Notebook: a nanobody against a probable Fe(2+)-trafficking protein

The target is a probable Fe(2+)-trafficking protein from Betaproteobacteria, a small protein whose family is linked to iron handling. The sequence used may be one domain of it. The binder is a nanobody of 119 residues, and its residues are numbered sequentially along the chain, not by an antibody scheme.

Target sequence: MGKMINCIKLGVESEGLDFPPVPGELGQKILDNVSKEAWQAWLKQQTMIINENRLNLSEEAARKYLRQQMEYYFFAGK

Starting nanobody: QVQLQESGGGLVQAGGSLRLSCAASGTISSITVTGWYRQAPGKQREWVAGIDGDGETLYADFVKGRFTISRDNAKNTVFLQMNSLKPEDTAVYYCNRWDLLRPYDDPPWGKGTQVTVSS

In silico complex, binder last:
Amino acid sequence: MGKMINCIKLGVESEGLDFPPVPGELGQKILDNVSKEAWQAWLKQQTMIINENRLNLSEEAARKYLRQQMEYYFFAGK
Amino acid sequence: QVQLQESGGGLVQAGGSLRLSCAASGTISSITVTGWYRQAPGKQREWVAGIDGDGETLYADFVKGRFTISRDNAKNTVFLQMNSLKPEDTAVYYCNRWDLLRPYDDPPWGKGTQVTVSS
Repeated sequence: MGKMINCIKLGVESEGLDFPPVPGELGQKILDNVSKEAWQAWLKQQTMIINENRLNLSEEAARKYLRQQMEYYFFAGK
Repeated sequence: QVQLQESGGGLVQAGGSLRLSCAASGTISSITVTGWYRQAPGKQREWVAGIDGDGETLYADFVKGRFTISRDNAKNTVFLQMNSLKPEDTAVYYCNRWDLLRPYDDPPWGKGTQVTVSS
């Protein structure tokens, strides 16, 4: 059961994640600021990005690109 | 199918150290994040630390400086080095993993490994 957080994407207080979905500073920011609902929406966007760009996630460059897209999705211009 | 098994727990005096192991039965892919969690009696399971296939790590606030997560790619093993242990660290410790694509597919938990820190 996640803590209640102020979701930066939804603009309301909502249930946050139980654990950071990725490590590193980005993982901490997501744990603090992104709700379960917003994370589920990102997963749909992630699928589209992977398919549209034909990403092979066994490659480091693809994983870095996806991580950059994730950060942009939640935190761009903020 | 990757299976994970925890080991390395035991009884230790406060201030002591333990090293936990999370052994995989198969190759852990580079898109997999491995995490350590713990559950003390009467408390909810809480996240402790995580490491991804690129070696990026993150720690819960209560760990700060005492525990270190690491991985050994050759042995498909993730470790949690726990130093400066306190009685409040007493818990069953679990490892689990998730893929970047499905991080909230709640995979089954193992039996864990008991860590007991005496005062």

The site on the target has two characters. One part is a greasy, proline-rich loop, Leu17 to Gly24, backed by helix residues such as Gly27, Gln28, Leu31 and Trp39. The other is a basic patch, Arg63 and Arg67, with Leu57 close by. At the start, the binder's CDR2 covers Pro23 and faces the arginines with Asp52 and Asp54, while CDR3 lies over Phe19, Pro21 and Trp39. All structures and binding outcomes here are computed; nothing has been measured in a laboratory.

Round one takes a single CDR2 substitution, Leu58Ile. Here's what it does to this binder: it raises predicted affinity, and it becomes the incumbent. Leu58 sits against the target's Pro20, Pro23, Gly27 and Gln28, and Ile58 touches the same four. The two side chains are equally greasy and differ only in where they branch, so the gain probably reflects a better fit in a tight spot.

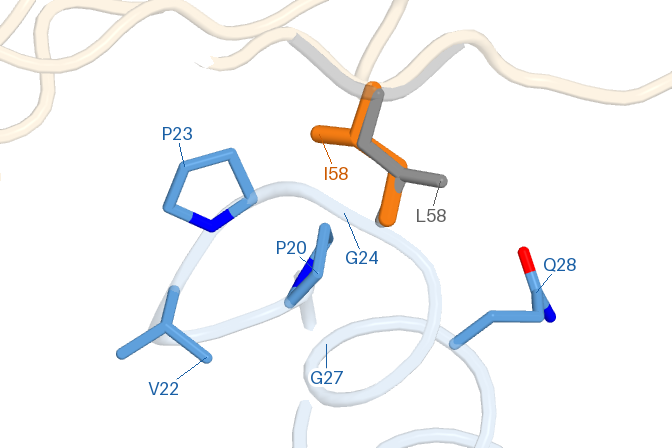
Close-up of Leu58Ile with target residues Pro20, Pro23, Gly27 and Gln28; the old side chain is gray, the new one orange and the target blue. The close-ups each come from a single predicted structure, whose polar contacts are dashed; the text follows the consensus of the predictions, so the two can differ.

Round two pairs Ser30Thr in CDR1 with Asp52Leu in CDR2. If both are made, the binder is predicted to bind the target far worse, so the incumbent stays. Before the change, Ser30 rests on the target's Arg63 and Asp52 on Pro23. Afterwards the model finds no pose it trusts, so there are no new contacts to read. Asp52Leu removes a negative charge beside a basic patch, a plausible cost, but the pair cannot be separated.

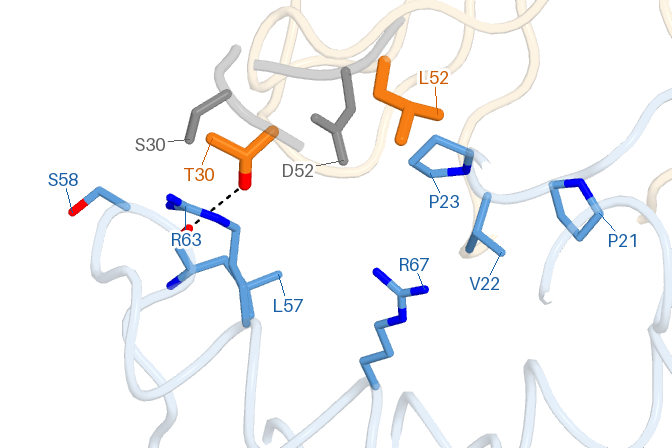
Close-up of Ser30Thr and Asp52Leu with target residues Pro23, Leu57, Arg63 and Arg67.

Round three works in CDR3. Substitution set Leu101Tyr, Pro103Met; standing against the incumbent: predicted to underperform it. The incumbent is kept. Leu101 touches the target's Leu57; Tyr101 reaches Gln46, Leu57 and Leu66. Residue 103 makes only marginal contact either way. Meanwhile neighbouring Leu100 loses its backbone hydrogen bond to Gln46 and its contact with Trp39. The larger Tyr101 may disturb the loop around it, costing more than its own contacts return.

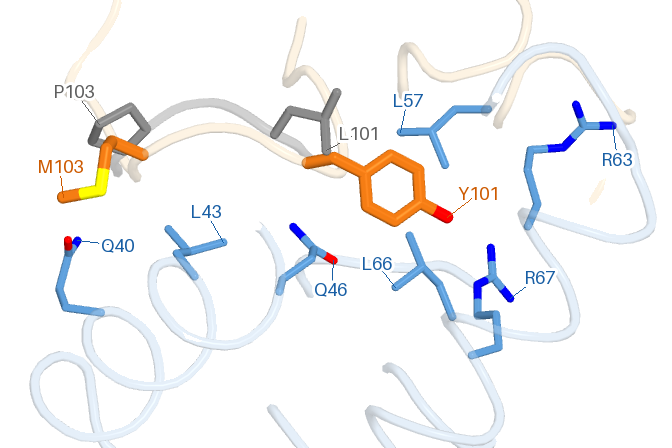
Close-up of Leu101Tyr and Pro103Met with target residues Gln46, Leu57, Leu66 and Leu43.

Round four joins Glu56Met in CDR2 to Trp98His in CDR3. What happens to predicted binding with this pair is that it goes up, and both substitutions are carried forward. Met56 keeps the contacts Glu56 had with the target's Pro23 and Gly24. His98 keeps Phe19 but gives up Pro21, including a hydrogen bond to its backbone. Asp54 gains a salt bridge with Arg67. Trading a charged side chain for a greasy one against proline may help, though which substitution matters is not resolved.

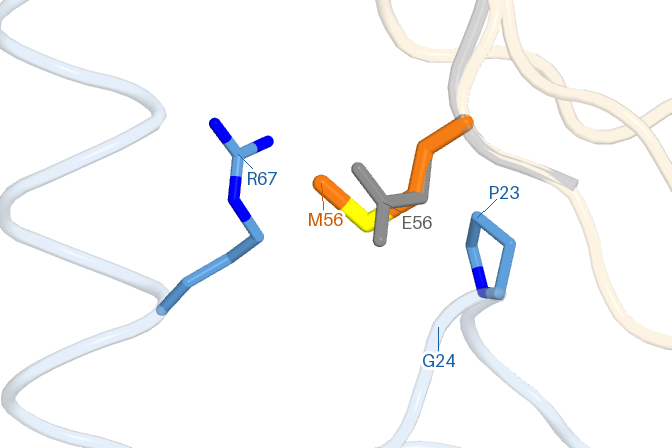
Close-up of Glu56Met with target residues Pro23, Gly24 and Arg67.

Round five tries two phenylalanines, Met56Phe in CDR2 and Tyr104Phe in CDR3. If they are introduced into the binder, binding to the target is predicted to weaken sharply, and the incumbent stands. Phe56 keeps Pro23 but loses Gly24. Phe104 actually gains: Tyr104 touches only the target's Phe19, while Phe104 also meets Leu17, Pro21 and Trp39. A salt bridge to Arg67 passes from Asp54 to Asp52. These contacts do not explain so large a drop.

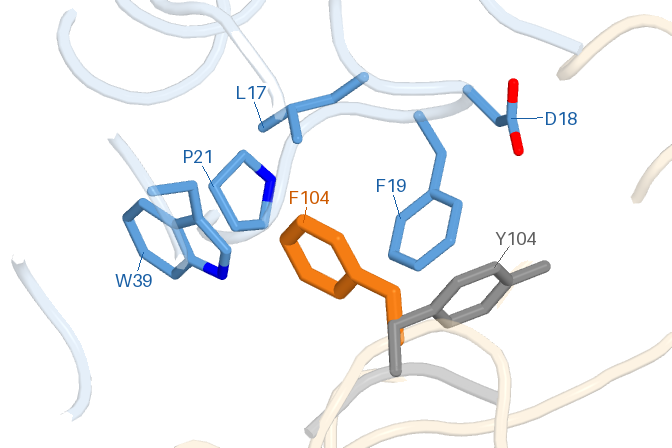
Close-up of Tyr104Phe with target residues Leu17, Phe19, Pro21 and Trp39.

Round six combines Tyr59Asp in CDR2 with Tyr104His in CDR3. Here's what the pair does to this binder: it lowers predicted affinity, and the incumbent is unchanged. Residue 59 only grazes the target's Gln28 before and after. At 104, the tyrosine's contact with Phe19 disappears, and His104 holds nothing on the target steadily. A smaller, more polar ring is probably a poor match for this greasy pocket, although Tyr59Asp may contribute too.

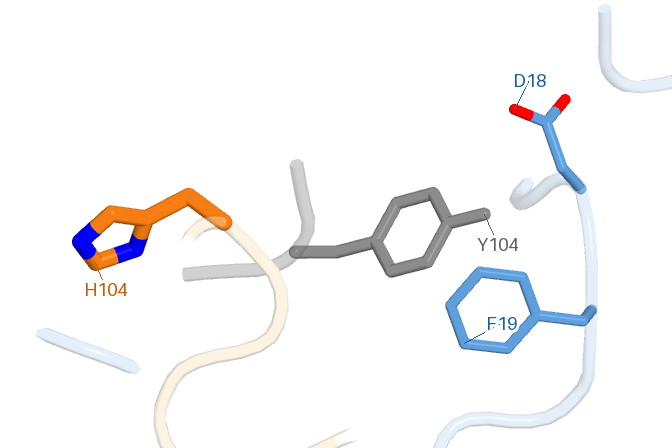
Close-up of Tyr104His with target residues Asp18 and Phe19.

Round seven puts polar side chains at two CDR2 positions, Met56His and Ile58Gln. If both are made, the binder is predicted to bind the target far worse, and neither is kept. Met56 had been lying on Pro23 and Gly24, and Ile58 on Pro20, Pro23, Gly27 and Gln28. No trustworthy pose emerges for the new pair. Burying polar groups against prolines is likely costly here, but the blame cannot be divided between the two.

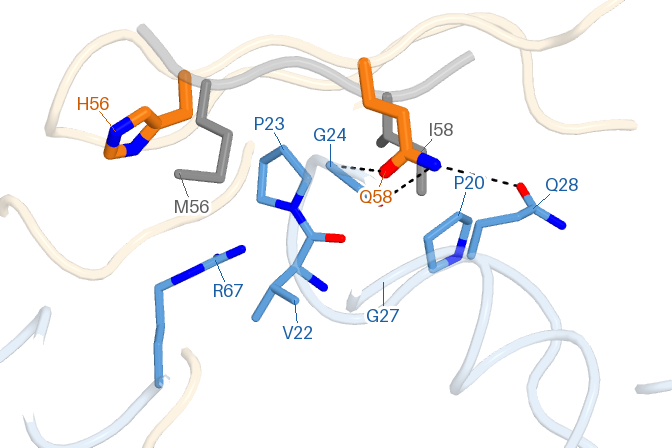
Close-up of Met56His and Ile58Gln with target residues Pro20, Pro23, Gly24, Gly27 and Gln28.

Round eight stays with greasy residues. Substitution set Val33Ile in CDR1, Ile58Phe in CDR2; standing against the incumbent: predicted to underperform it by a wide margin. The incumbent stays. Val33 has only light contact with the target's Pro21, Val22 and Pro23, whereas Ile58 is well packed on its four residues. The model again offers no confident placement. Both new side chains are bigger, so crowding is a reasonable suspicion, most of all at 58.

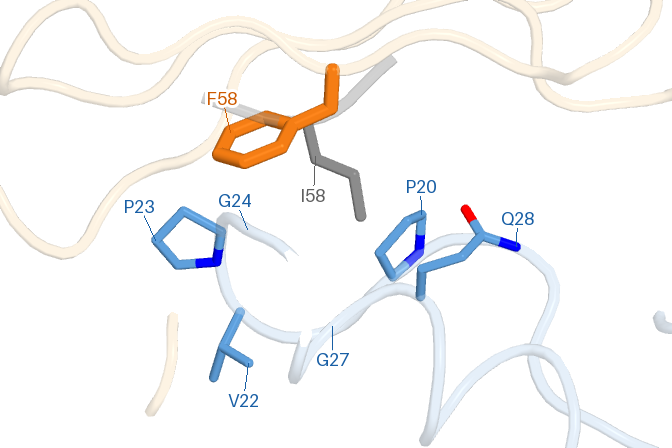
Close-up of Ile58Phe with target residues Pro20, Pro23, Gly27 and Gln28.

Round nine changes Asp54Pro and Tyr59Phe, both in CDR2. What happens to predicted binding with this pair is that it goes down, and the incumbent is retained. Asp54 forms salt bridges with the target's Arg63 and Arg67; Pro54 merely brushes Arg63. Residue 59 stays at the margin near Gln28, while His98 picks up a contact with Pro21. The likeliest reason is the lost negative charge, since proline cannot pair with an arginine.

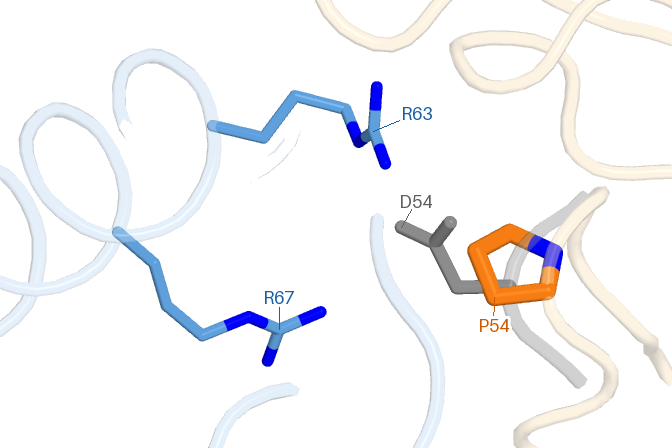
Close-up of Asp54Pro with target residues Arg63 and Arg67.

Round ten takes Ile31Tyr in CDR1 and His98Trp in CDR3, the latter restoring the starting residue. If they are introduced into the binder, predicted binding to the target stays about the same, so the incumbent is not replaced. Ile31 touches Leu57 and Arg63; Tyr31 adds Leu66 and Gln46, with a hydrogen bond to Gln46. Trp98 covers Pro21 as well as Phe19. Asp52 gains a salt bridge with Arg67, but Asp54 now lies near the target's Glu60, a like charge that may offset some of the gains.

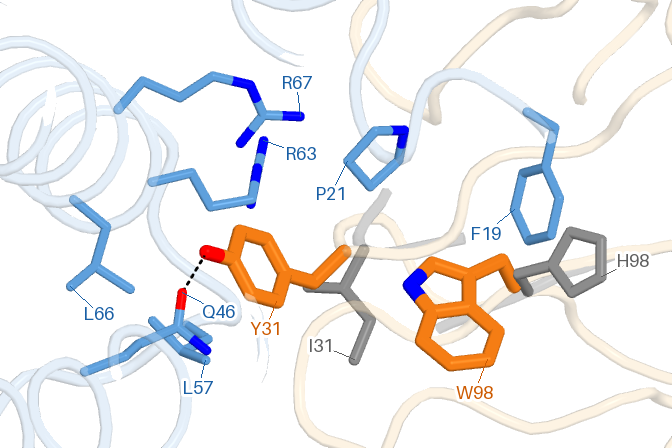
Close-up of Ile31Tyr and His98Trp with target residues Phe19, Pro21, Gln46, Leu57 and Leu66.

Round eleven makes two neighbouring CDR2 substitutions, Thr57Ile and Ile58Trp. Here's what they do to this binder: they lower predicted affinity severely, and the incumbent holds. Thr57 shares a backbone-to-backbone hydrogen bond with the target's Gly24, and Ile58 fills its place among Pro20, Pro23, Gly27 and Gln28. With the pair in place no pose is reliable. Tryptophan is much larger than isoleucine, so it probably does not fit at 58, though Thr57Ile is not cleared.

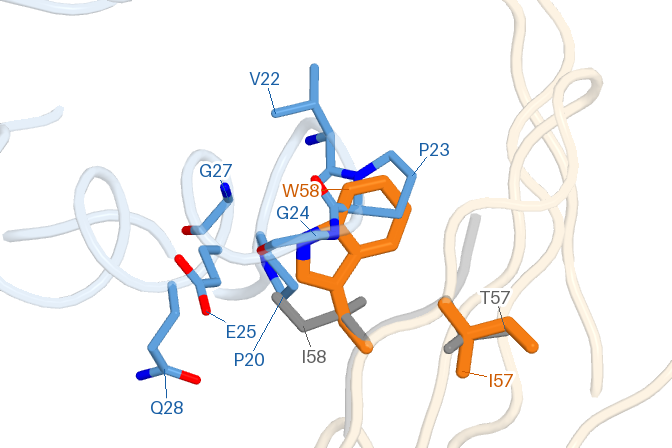
Close-up of Thr57Ile and Ile58Trp, the variant laid onto the earlier design's pose, with target residues Pro20, Pro23, Gly24, Gly27 and Gln28.

Round twelve pairs Ser30Arg in CDR1 with Tyr104Leu in CDR3. If both are made, the binder is predicted to bind the target far better, and the pair becomes part of the incumbent. Tyr104 touches only Phe19, while Leu104 meets Leu17, Phe19, Pro21 and Trp39. Arg30 still lies on the target's Arg63, now with like charges close together. Met56 gains Arg67, His98 gains Pro21 with a hydrogen bond to its backbone, and Asp54 gives up Arg67. Leu104's greasy contact is the more natural explanation, but the two substitutions are not tested apart.

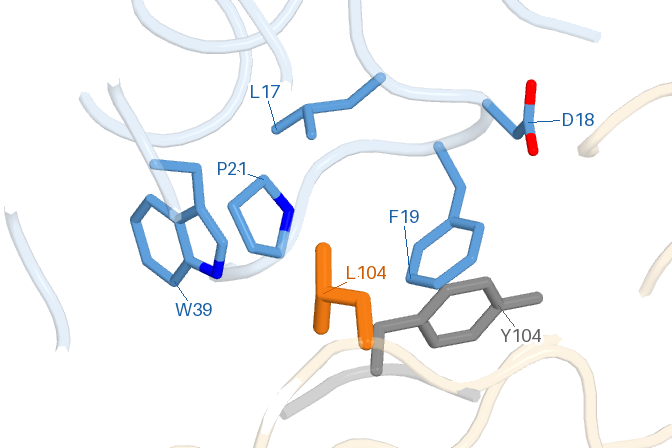
Close-up of Tyr104Leu with target residues Leu17, Phe19, Pro21 and Trp39.

Round thirteen introduces two serines. Substitution set Arg30Ser in CDR1, Met56Ser in CDR2; standing against the incumbent: predicted to underperform it heavily. Neither is kept. Ser30 stays on Arg63 and gains a hydrogen bond to it, and Asp52 picks up a salt bridge with Arg67. Met56, however, covers Pro23, Gly24 and Arg67, and Ser56 retains only Pro23. The loss of greasy surface at 56 probably matters, with the share due to Arg30Ser unknown.

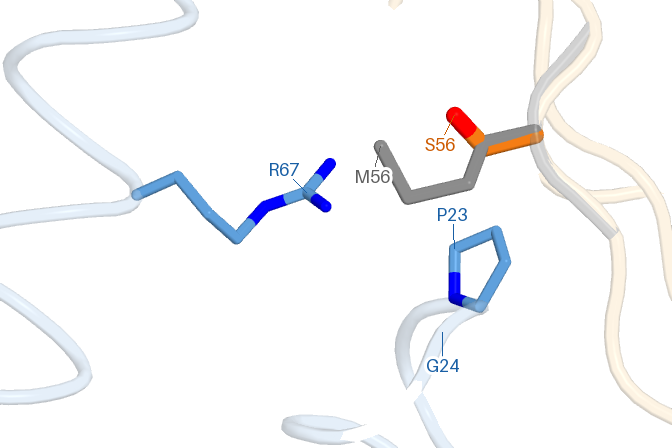
Close-up of Met56Ser with target residues Pro23, Gly24 and Arg67.

Round fourteen tests one CDR2 substitution, Gly50Asn. What happens to predicted binding is that it goes down, and the incumbent remains. Gly50 has no steady contact with the target. Asn50 gains one, a side-chain hydrogen bond to the backbone of Pro20, while Met56 lets go of Gly24. The contacts do not account for the result: an added hydrogen bond does not guarantee a better design.

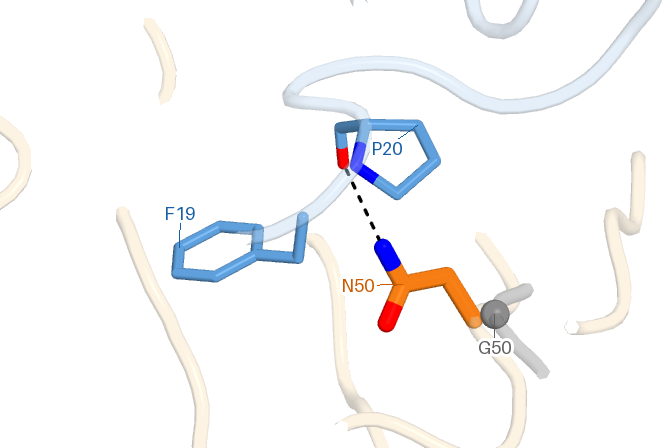
Close-up of Gly50Asn with target residues Phe19 and Pro20.

Round fifteen is Leu100Thr alone, in CDR3. If it is introduced into the binder, predicted binding to the target stays about the same, and the incumbent is not displaced. Leu100 touches the target's Val22 and makes a hydrogen bond to Gln46 through its own backbone. Thr100 loses Val22 but keeps that bond, and Leu104 drops Leu17. The side chain at 100 is probably less important than the backbone bond, which does not depend on its chemistry.

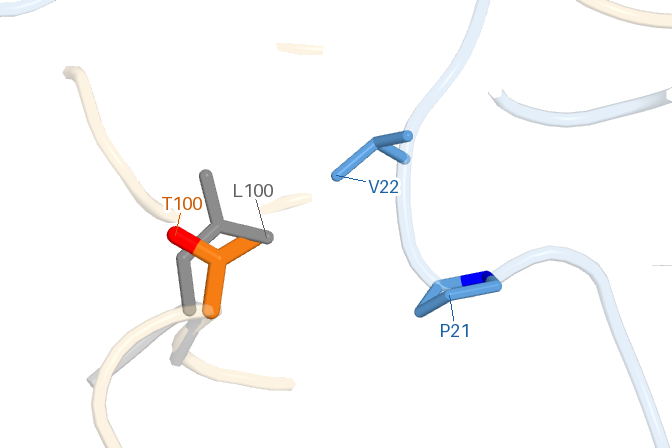
Close-up of Leu100Thr with target residues Pro21 and Val22.

Round sixteen is another single CDR2 substitution, Asp52Glu. Here's what it does to this binder: it lowers predicted affinity drastically, so Asp52 stays. In the incumbent, Asp52 lies against the target's Pro23, near the arginines. With Glu52 the model reaches no dependable pose. The charge is the same and the side chain only one carbon longer, so length is the likely problem.

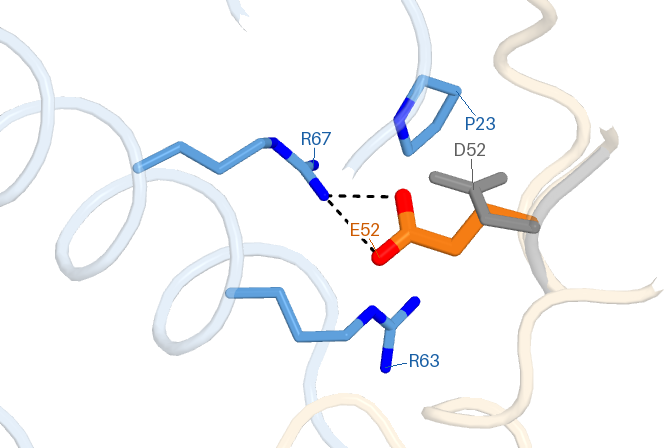
Close-up of Asp52Glu with target residues Pro23, Arg63 and Arg67.

Round seventeen joins Arg30Lys in CDR1 to Met56Arg in CDR2. If both are made, the binder is predicted to bind the target equally well, and the incumbent is kept. Lys30 behaves as Arg30 did, lying on Arg63 with like charges close. Arg56 keeps Pro23 and Arg67 but loses Gly24, and brings its own positive charge near Arg67. Asp54 gains a salt bridge with Arg67 while coming near Glu60. Favorable and unfavorable charge contacts may roughly cancel.

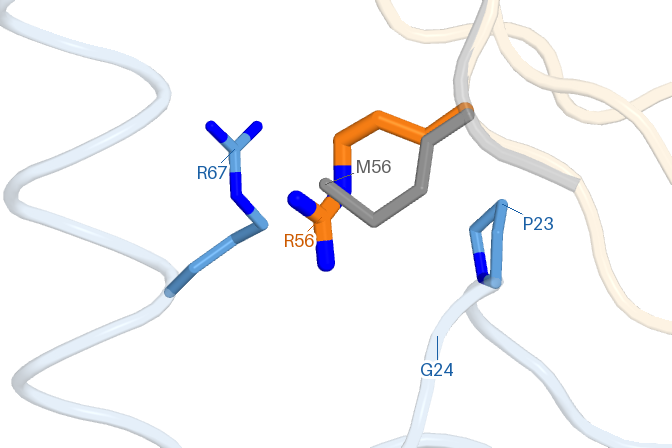
Close-up of Met56Arg with target residues Pro23, Gly24 and Arg67.

Round eighteen returns to CDR2. Substitution set Asp54Glu, Ile58Tyr; standing against the incumbent: predicted to underperform it by far. Nothing is carried forward. Asp54 holds a salt bridge with Arg63, and Ile58 keeps its contacts with Pro20, Pro23, Gly27 and Gln28. The variant gives no confident pose. The bulk of Tyr58 is a likely reason, but the longer acid at 54 could also contribute.

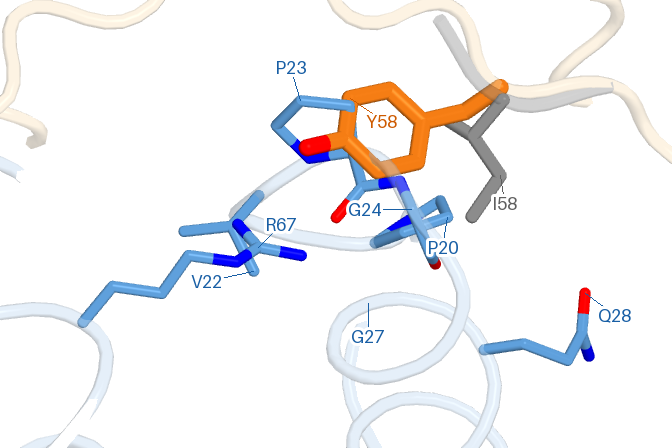
Close-up of Ile58Tyr, the variant laid onto the earlier design's pose, with target residues Pro20, Pro23, Gly27 and Gln28.

Round nineteen makes two CDR3 substitutions, Leu101Ile and Leu104Gln. What happens to predicted binding with this pair is that it goes down, and the incumbent stays. Ile101 keeps Gln46 and Leu57 and adds Ile50. Gln104 loses all four of Leu104's partners, Leu17, Phe19, Pro21 and Trp39, and finds no steady replacement. Leu100 gains several contacts nearby, but they do not compensate. A polar side chain in a greasy pocket is the probable cause.

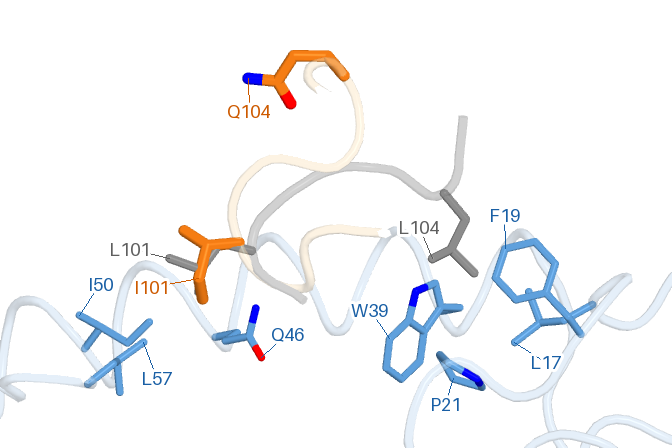
Close-up of Leu101Ile and Leu104Gln with target residues Leu17, Phe19, Pro21, Trp39 and Ile50.

The overall best is therefore the incumbent set in round twelve. It differs from the start by Ser30Arg, Glu56Met, Leu58Ile, Trp98His and Tyr104Leu, and is predicted to bind far better than the starting nanobody.

Final nanobody: QVQLQESGGGLVQAGGSLRLSCAASGTISRITVTGWYRQAPGKQREWVAGIDGDGMTIYADFVKGRFTISRDNAKNTVFLQMNSLKPEDTAVYYCNRHDLLRPLDDPPWGKGTQVTVSS

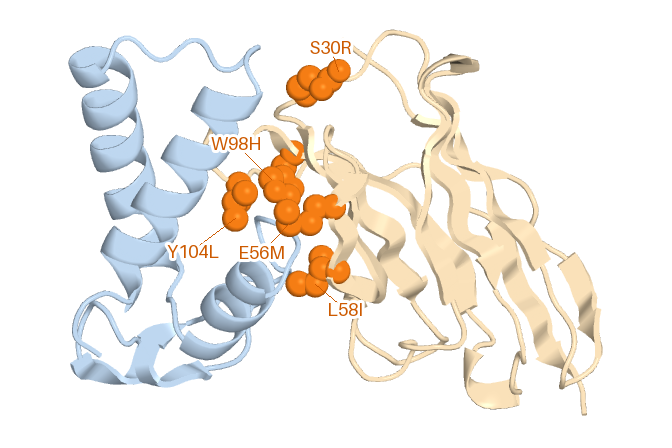
The whole final complex, target pale blue and binder pale orange, with the side chains that differ from the start shown as orange spheres.

What does this target want from a binder? The predictions favor a compact, greasy CDR2 contact at 58, against Pro20, Pro23, Gly27 and Gln28. Isoleucine beats leucine there in a clean single test. Glutamine, phenylalanine, tryptophan and tyrosine all appear in pairs that fare far worse, so polar or bulky side chains look risky.

Position 104 faces Leu17, Phe19, Pro21 and Trp39, and leucine is the favored choice. Histidine and glutamine lose contact there, in pairs that do worse. Phenylalanine touches the same four residues as leucine but belongs to a poor pair, so its own merit is open.

Beside the arginines, the predictions favor keeping aspartate at 52, where even glutamate alone is sharply worse. Aspartate also looks best at 54, where it can pair with Arg63 or Arg67, though its replacements were tested only in company. At 56, methionine serves well and arginine is tolerated alongside Lys30; serine, histidine and phenylalanine all sit in far weaker pairs. Arginine or lysine at 30 is acceptable despite lying near Arg63, but neither has been tested alone.

Some positions are more forgiving. Threonine can replace leucine at 100, where the backbone bond to Gln46 persists, and histidine or tryptophan at 98 seems workable. Gly50 is better left alone, and Thr57, with its backbone bond to Gly24, is sensibly kept, though its substitution was never isolated. What to avoid, then, is bulk or polarity at 58, polarity at 104, and any change to the short acid at 52.